# Fitting a minibinder to a Ty1/copia-type protein

This site poses a mixed chemical problem: aromatic and aliphatic side chains lie among charges of both signs, so a binder must cover greasy surface without stranding polar groups. The target is a reverse transcriptase Ty1/copia-type domain-containing protein from Agaricomycetes, possibly a single domain of it, and the binder is a 91-residue helical miniprotein. All structures and outcomes here are predicted by computation rather than measured.

Target sequence: MDPGLRLSKAMSPPATDEEREEMAGVPYINAVGSLLYLAQGTRPDISYAVGVLCRFCAYPGQAHWKAVKHLFRYLKGTLDLKLAYGGPSFSAAPKELFSAYSDADHGGNPDNGRSTSGYVLHIGAGAVSWSSKLQPFVTKSTTEAEYVAGVDAGSEVLWMRNLLTEYGYRVEGASTLHMDNQSAISTSKHPEHHGRMKHLDLRFYWLREKVEEGIIHPVFIPTDQMPADILTKALARDRVVKCREMLGLVE

Starting binder: MSLLREIKAGRPPPEDILLADVLELIRAARVQGFDFDDDEDVVEARRALVEALEDLGDDSDDDDDFAVVVEALDEYNLQKQRAAIAFLRRQ

Predicted structure:
């Protein structure tokens, strides 16, 4: 998706009779639904773009449909990419069976000021689980947005731990959750920093408890090493390629 | 996890499967080392999608061409779902 293009509901209405007729033959809902399934199944690199396009399924306009066509042309140019993670297991991994990354783009929705959360879990070099999701409420700061994304990632971390345990793997110690916001990390670890997060209620306490219990271990990484960036915002082509490689999407 | 547990026990999936439940199955299969390219029907559906995308001209805006791509993508997605479920049942 073009990082300079900010799709909004204002590009849909008001529909004239001519505009309604132009859109009547357009398979917008079917296209976006099929792209969403592809994104969530095997193409994390398009997840944010498809998530944005999903917002307009009730009343799509030509600008939204043009963006869908652009996404298909991106897919045409990337047909050979597949997730690669060095095989089904990493037998030499000493400490962790998987790693997790979360990120947020504070207030990125131009229609309502809501943030987008993103997370990705890796086994070896490649992504095995990911999400790009508009937050269900407005957060007041970048730190709050990142914390909420960390909660979403944490829920998936627990799911992965349970799944691996069912498969007979021994899940020992905390699972690493990489974040690029030091304040959000500090808030998850220190009780005296929770005051500004009080309105998050159960989300705030849940993640804090998982950190205290030694199940989730938040760790800082620089933004340029954050694969979840592609899940939370539109990126320039160079950054798309770098994040795609970090996800393990290769020829 | 309840849908994954039922499939591994050999029970048929519910007829009204939610998209989130299907995606849980695909993630679980991936974690177990499932490779979509091992399934002949998935490979054939992917080939059809590749052909539909290649039939798009670089400058084409013909909406009918995109409708063909959407149909091929739907079939590819369906075959991936079927293959993942079949793999998980063998585990």
């Amino acid at each position: 998706m073009d990082p300079g293009l900010r799709l909004s509901k204002a590009m849909s209405p008001p529909a004239t009779d001519e505009e309604r007729e132009e859109m009547a033959g357009v398979p917008y809902i079917n296209a976006v639904g099929s792209l969403l399934y592809l994104a969530q199944g095997t193409r994390p690199d398009i997840s944010y773009a498809v998530g944005v396009l999903c917002r307009f399924c009730a009343y799509p306009g030509q600008a939204h449909w043009k963006a869908v066509k652009h996404l298909f042309r991106y897919l045409k140019g990337t047909l050979d990419l597949k997730l690669a993670y060095g095989g089904p297991s990493f037998s030499a991994a000493p400490k962790e069976l998987f790693s997790a990354y979360s990120d947020a783009d504070h207030g990125g929705n131009p229609d309502n000021g809501r943030s987008t959360s993103g997370y990705v879990l890796h086994i070896g070099a490649g992504a095995v689980s990911w999400s790009s999701k508009l937050q269900p409420f407005v957060t007041k700061s970048t730190t709050e947005a990142e914390y909420v994304a960390g909660v979403d990632a944490g829920s998936e971390v627990l799911w992965m731990r349970n799944l691996l345990t069912e498969y007979g793997y021994r899940v020992e110690g905390a699972s690493t959750l990489h974040m690029d916001n030091q304040s959000a990390i500090s808030t998850s670890k220190h009780p005296e920093h929770h005051g500004r997060m009080k309105h998050l209620d159960l989300r705030f306490y849940w993640l804090r408890e998982k950190v205290e219990e030694g199940i989730i271990h938040p760790v800082f990484i620089p933004t340029d090493q954050m694969p979840a960036d592609i899940l939370t915002k539109a990126l320039a082509r160079d950054r798309v390629v770098k994040c795609r490689e970090m996800l393990g999407l290769v020829e | 996890m309840s849908l994954l547990r039922e499939i591994k026990a050999g029970r048929p999936p519910p007829e009204d499967i939610l998209l989130a439940d299907v995606l849980e199955l695909i993630r679980a299969a991936r974690v177990q080392g499932f490779d979509f390219d091992d399934d002949e029907d998935v490979v054939e559906a992917r080939r059809a999608l590749v052909e539909a995308l290649e039939d798009l001209g670089d400058d084409s805006d013909d909406d009918d061409d995109f409708a063909v791509v959407v149909e091929a993508l739907d079939e590819y997605n369906l075959q991936k779902q079927r293959a993942a479920i079949a793999f998980l049942r063998r585990q």

Each trial makes one or more swaps in the current lead, the best binder so far.

## Trial 1: K8W

K8, in the binder's first helix, only grazes target Y167. What does a broad tryptophan ring do here?

Result: Predicted affinity is about the same, and the swap is not kept. W8 rests against target E166 and Y167, while the hydrogen bond to Y167 passes from binder Q32 to the backbone of binder A28. Gains and losses may cancel.

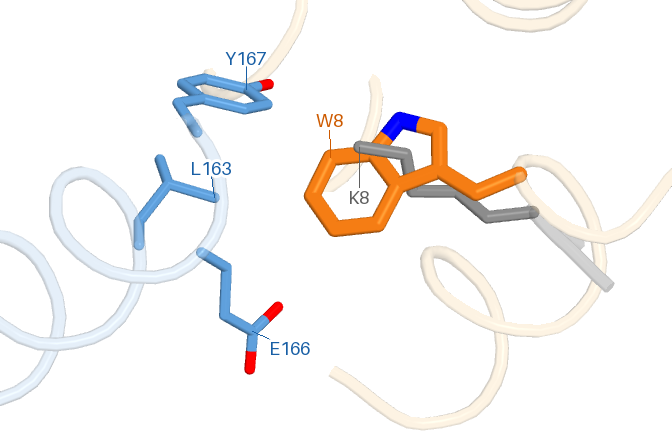
K8W near target L163, E166 and Y167, with the old side chain gray, the new one orange and target residues blue. Throughout, dashed lines are the polar contacts of just the one model drawn; some don't hold up in repeat predictions, and the text doesn't count them.

## Trial 2: F36T and N77K

Binder loop residue F36 touches target T42. N77, in the binder's fourth helix, meets target Y37 and hydrogen-bonds to the backbone of target S34. How do threonine and lysine fare in their places?

Result: The pair comes out behind in the prediction and is dropped. T36 makes no steady contact, and K77 trades the S34 bond for a backbone hydrogen bond with Y37. Polar links to target K82 and T42 also disappear, as does the bond from binder Q81 to Y37. Either swap could be responsible.

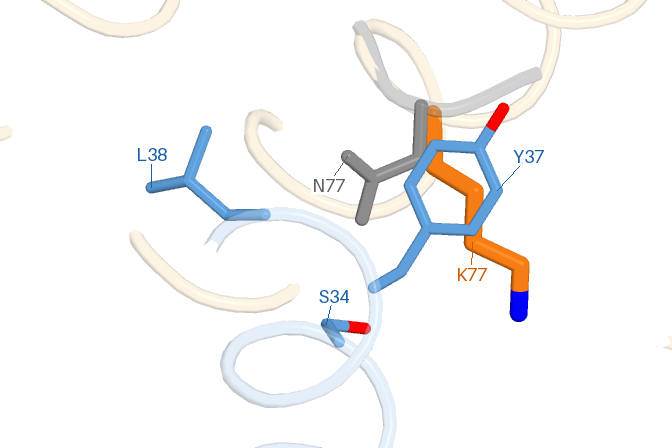
N77K with target S34, Y37 and L38.

## Trial 3: R27E

R27, in the binder's second helix, forms a salt bridge with target E156 and lies against target S129 and W159. What follows from reversing its charge?

Result: The swap is predicted to be harmless, but is not adopted. E27 keeps S129 and W159 as neighbours and gains a hydrogen bond to S129, which may offset placing a negative charge near E156.

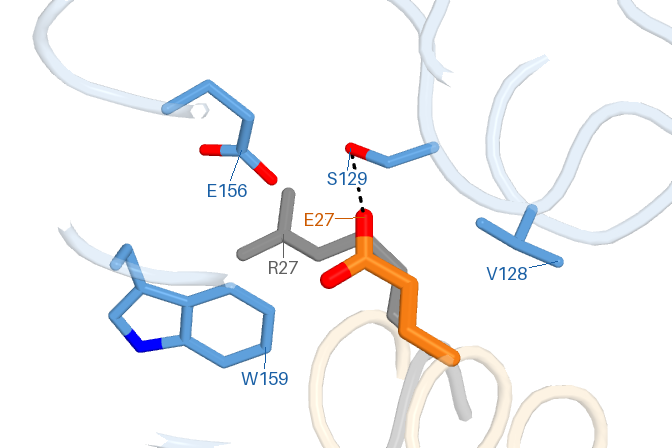
R27E with target V128, S129, E156 and W159.

## Trial 4: F66K

F66, in the binder's fourth helix, nestles among target W65, K69 and F72. What if lysine replaces the ring?

Result: Predicted affinity is far lower, so F66 stays. The variant has no reliable modelled placement. A likely reason is that lysine brings a positive charge to an aromatic patch beside the already positive K69.

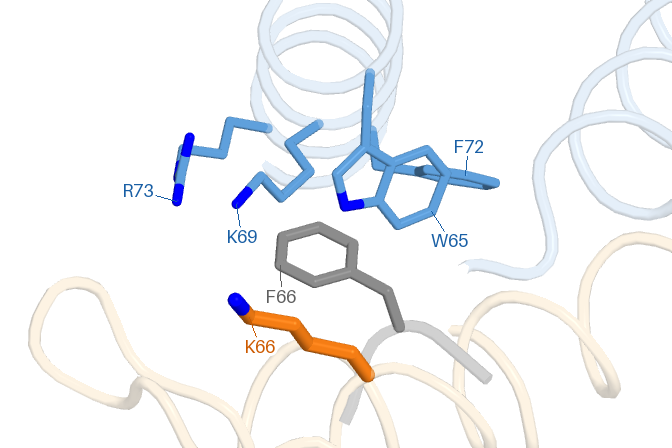
F66K laid onto the earlier design's pose, with target W65, K69, F72 and R73.

## Trial 5: E24L and V31E

In the binder's second helix, E24 brushes target W159, while V31 sits among the largely nonpolar target residues I123, V128, M160, L163 and Y167. What happens when the first loses a charge and the second gains one?

Result: The prediction is essentially level, and neither swap is kept. L24 has no lasting contact, and E31 only skims Y167. Binder L23 and R27 gain contacts that might compensate, but the contacts do not clearly explain why losing the valine costs so little.

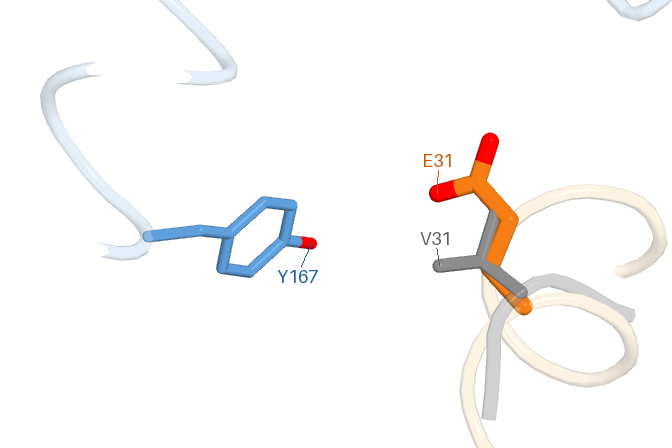
V31E near target Y167, with the old binder laid onto the new pose.

## Trial 6: L19I

L19, in the binder's second helix, leans on target Y37. Does moving its branch point matter?

Result: Predicted affinity hardly moves, and L19 stays. Isoleucine also reaches Y37, suggesting that either aliphatic shape serves.

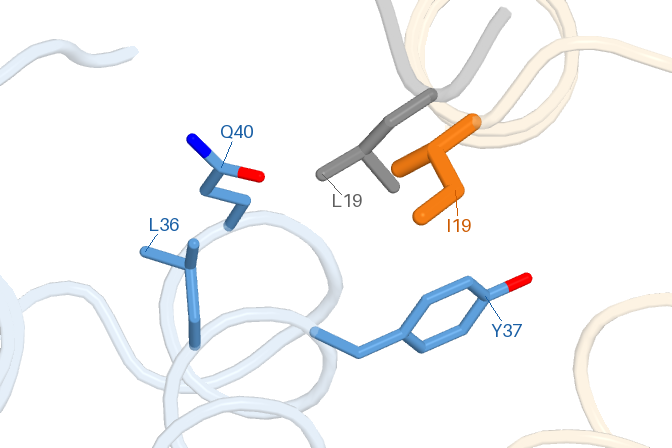
L19I with target L36, Y37 and Q40.

## Trial 7: N77F

Binder N77 hydrogen-bonds to the target's S34 backbone and touches its Y37. How does phenylalanine compare?

Result: The modelled interface deteriorates sharply, and the swap is discarded. F77 still meets Y37 but has no side-chain donor for S34, and binder Q81 loses its hydrogen bond to Y37. Ring contact appears to be a poor substitute for these bonds.

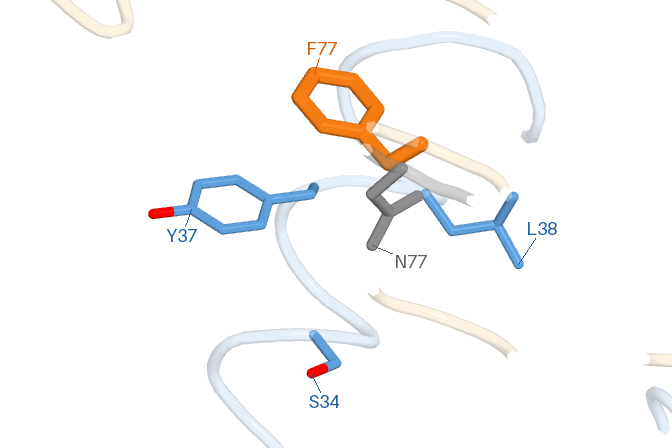
N77F with target S34, Y37 and L38.

## Trial 8: R46S and N77Y

R46, in the binder's third helix, hydrogen-bonds to the backbone of target L79, as binder N77 does to that of target S34. What do two hydroxyl-bearing replacements bring?

Result: This variant falls far behind in the prediction, leaving the current lead in place. S46 loses steady contact, and Y77 touches target Y37 without bonding to S34. The effects cannot be separated, although the resemblance to N77F suggests that position 77 contributes.

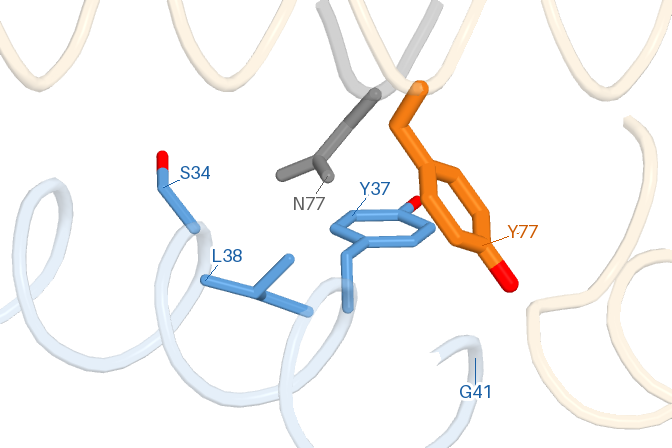
N77Y with target S34, Y37, L38 and G41.

## Trial 9: L25I and F66K

L25, in the binder's second helix, has no regular target partner, whereas binder F66 contacts target W65, K69 and F72. How do these swaps behave together?

Result: The combination is predicted to be very harmful and is dropped. No dependable binding arrangement emerges. F66K does the same alone, so the lysine is the probable cause, and L25I offers no rescue.

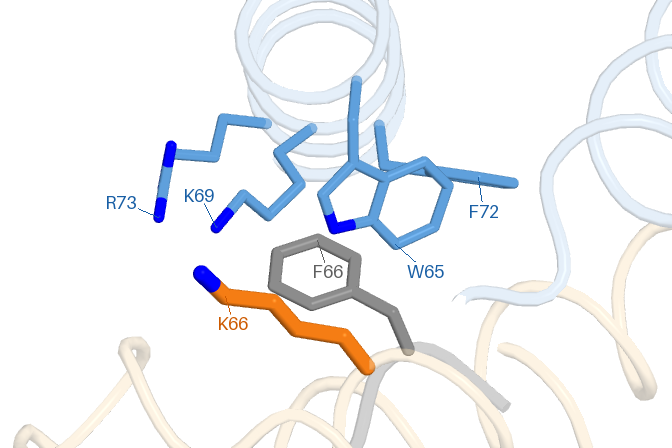
F66K in this variant, laid onto the earlier design's pose beside target W65, K69, F72 and R73.

## Trial 10: V50R and D63N

V50, in the binder's third helix, touches target L79, and D63, in its fourth, touches target V26. What comes of adding a positive charge and removing a negative one?

Result: Predicted affinity is higher, and both swaps enter the current lead. R50 keeps the L79 contact and forms a salt bridge with target D80, while N63 stays against V26. Arginine's hydrocarbon stem and charged tip plausibly suit a leucine next to an aspartate, though neither swap is tested alone.

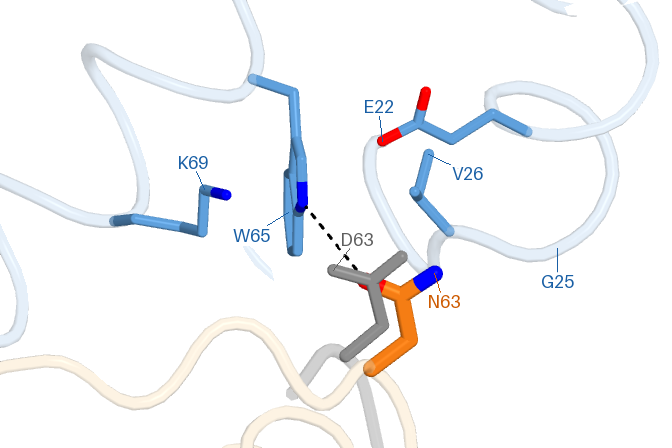
D63N with target E22, G25, V26, W65 and K69.

## Trial 11: R5E and F66V

R5, in the binder's first helix, makes a salt bridge with target E166, and binder F66 covers target W65, K69 and F72. What if the first reverses charge while the second shrinks?

Result: The variant roughly ties with the current lead in the prediction and is not adopted. E5 sits near the like-charged E166, V66 retains only W65, and binder R30 rearranges its contacts. The contacts leave the tie unexplained, but it suggests that lysine's trouble at position 66 goes beyond losing the ring.

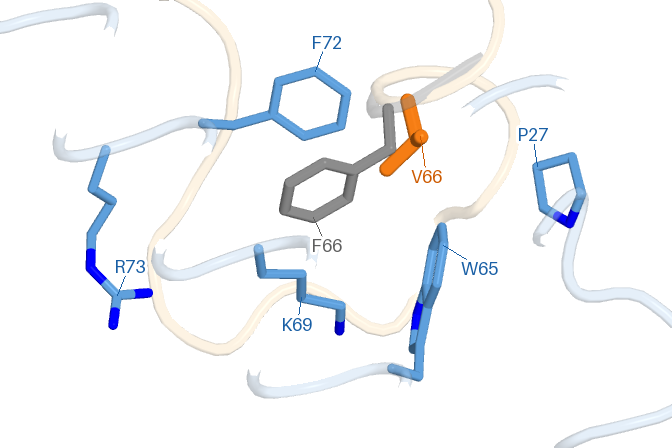
F66V with target P27, W65, K69, F72 and R73.

## Trial 12: F66W

Binder F66 still lies against target W65, K69 and F72. How does this patch respond to a larger ring system?

Result: The modelled interface improves, and W66 is carried forward. It keeps those partners and also reaches target P27, while binder D58 and N63 gain contacts with target R73 and G25, respectively. The broader indole probably covers the patch more fully.

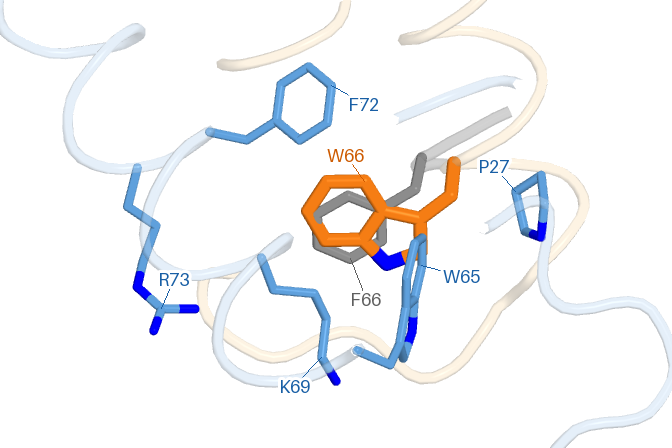
F66W with target P27, W65, K69, F72 and R73.

## Trial 13: L23P, I26F, R27E and R30H

Along the binder's second helix, L23 touches target Q40, I26 touches target G41, and R27 pairs with target E156. Binder R30 hydrogen-bonds to the target backbone at G41 and V128 and lies against target Y85, V128 and W130. What happens when all four change?

Result: The set comes out ahead in the prediction and joins the current lead. P23 keeps Q40, and F26 spreads across target Y37, G41 and T42. E27 hydrogen-bonds to target S129, while H30 preserves arginine's contacts except the V128 hydrogen bond. The wider reach of F26 is one plausible contributor, but no single swap can be credited. R27E alone is neutral in an earlier design, and proline usually strains a helix.

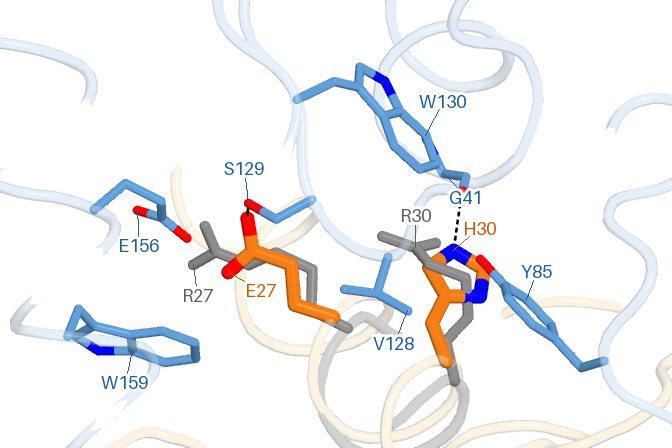
R30H and R27E with target G41, Y85, V128, S129, W130, E156 and W159.

## Trial 14: V69M

V69, in the binder's fourth helix, rests on target F72. What does a longer, flexible methionine change?

Result: The swap is predicted to be neutral, so valine remains. M69 meets the same ring and finds no new partner, so its extra length seems to go unused.

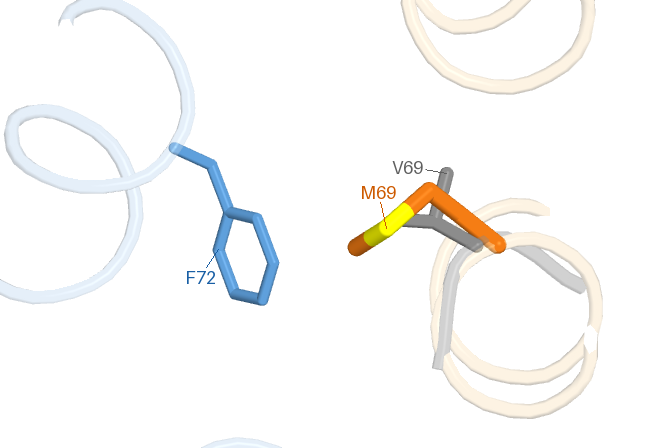
V69M with target F72.

## Trial 15: G33I

G33, in the loop after the binder's second helix, makes only glancing contact with target Y85 and F90. What does a branched side chain do there?

Result: Predicted affinity is lower, and glycine is retained. I33 finds no stable contact, and the binder shifts on the target. Binder F26 now meets target I123 and V128, while binder L19 and V22 lose target Y37. Glycine may allow a loop shape that isoleucine resists.

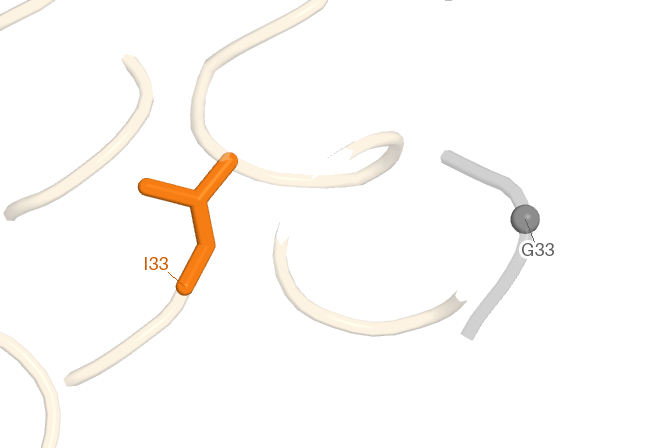
G33I with the old binder laid onto the new pose and no target residue close enough to draw.

## The resulting design

The overall best design carries L23P, I26F, R27E, R30H, V50R, D63N and F66W. Its predicted affinity is far higher than that of the starting binder, and its interface is modelled with confidence.

Final binder: MSLLREIKAGRPPPEDILLADVPELFEAAHVQGFDFDDDEDVVEARRALREALEDLGDDSDDNDDWAVVVEALDEYNLQKQRAAIAFLRRQ

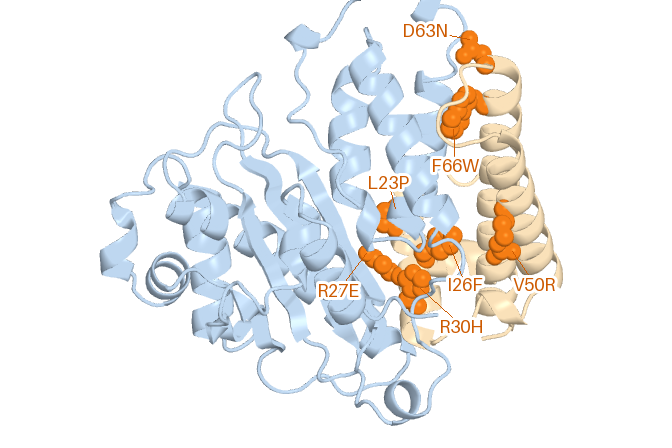
The whole final complex, with the target pale blue, the binder pale orange and side chains that differ from the start as orange spheres.

## What does this target want from a binder?

On the binder's fourth helix, the predictions favor an uncharged, hydrophobic residue at position 66, with tryptophan the best tried against target W65, K69 and F72. At binder position 77 they favor asparagine, whose small amide bonds to the target's S34 backbone. Every replacement tried loses that bond.

On the binder's second helix, they favor P23, F26, E27 and H30 as a group, placing rings against target Y37, Y85 and W130 and hydrogen bonds at target G41 and S129. Binder R50 and N63 are favored as a pair, with the arginine spanning target L79 and D80.

The predictions argue against lysine at binder position 66, aromatic rings and possibly lysine at 77, and isoleucine in place of the loop glycine at 33. Extra bulk at binder positions 8 and 69 brings no predicted gain, so a larger side chain is worth adding only where the target's surface suits it.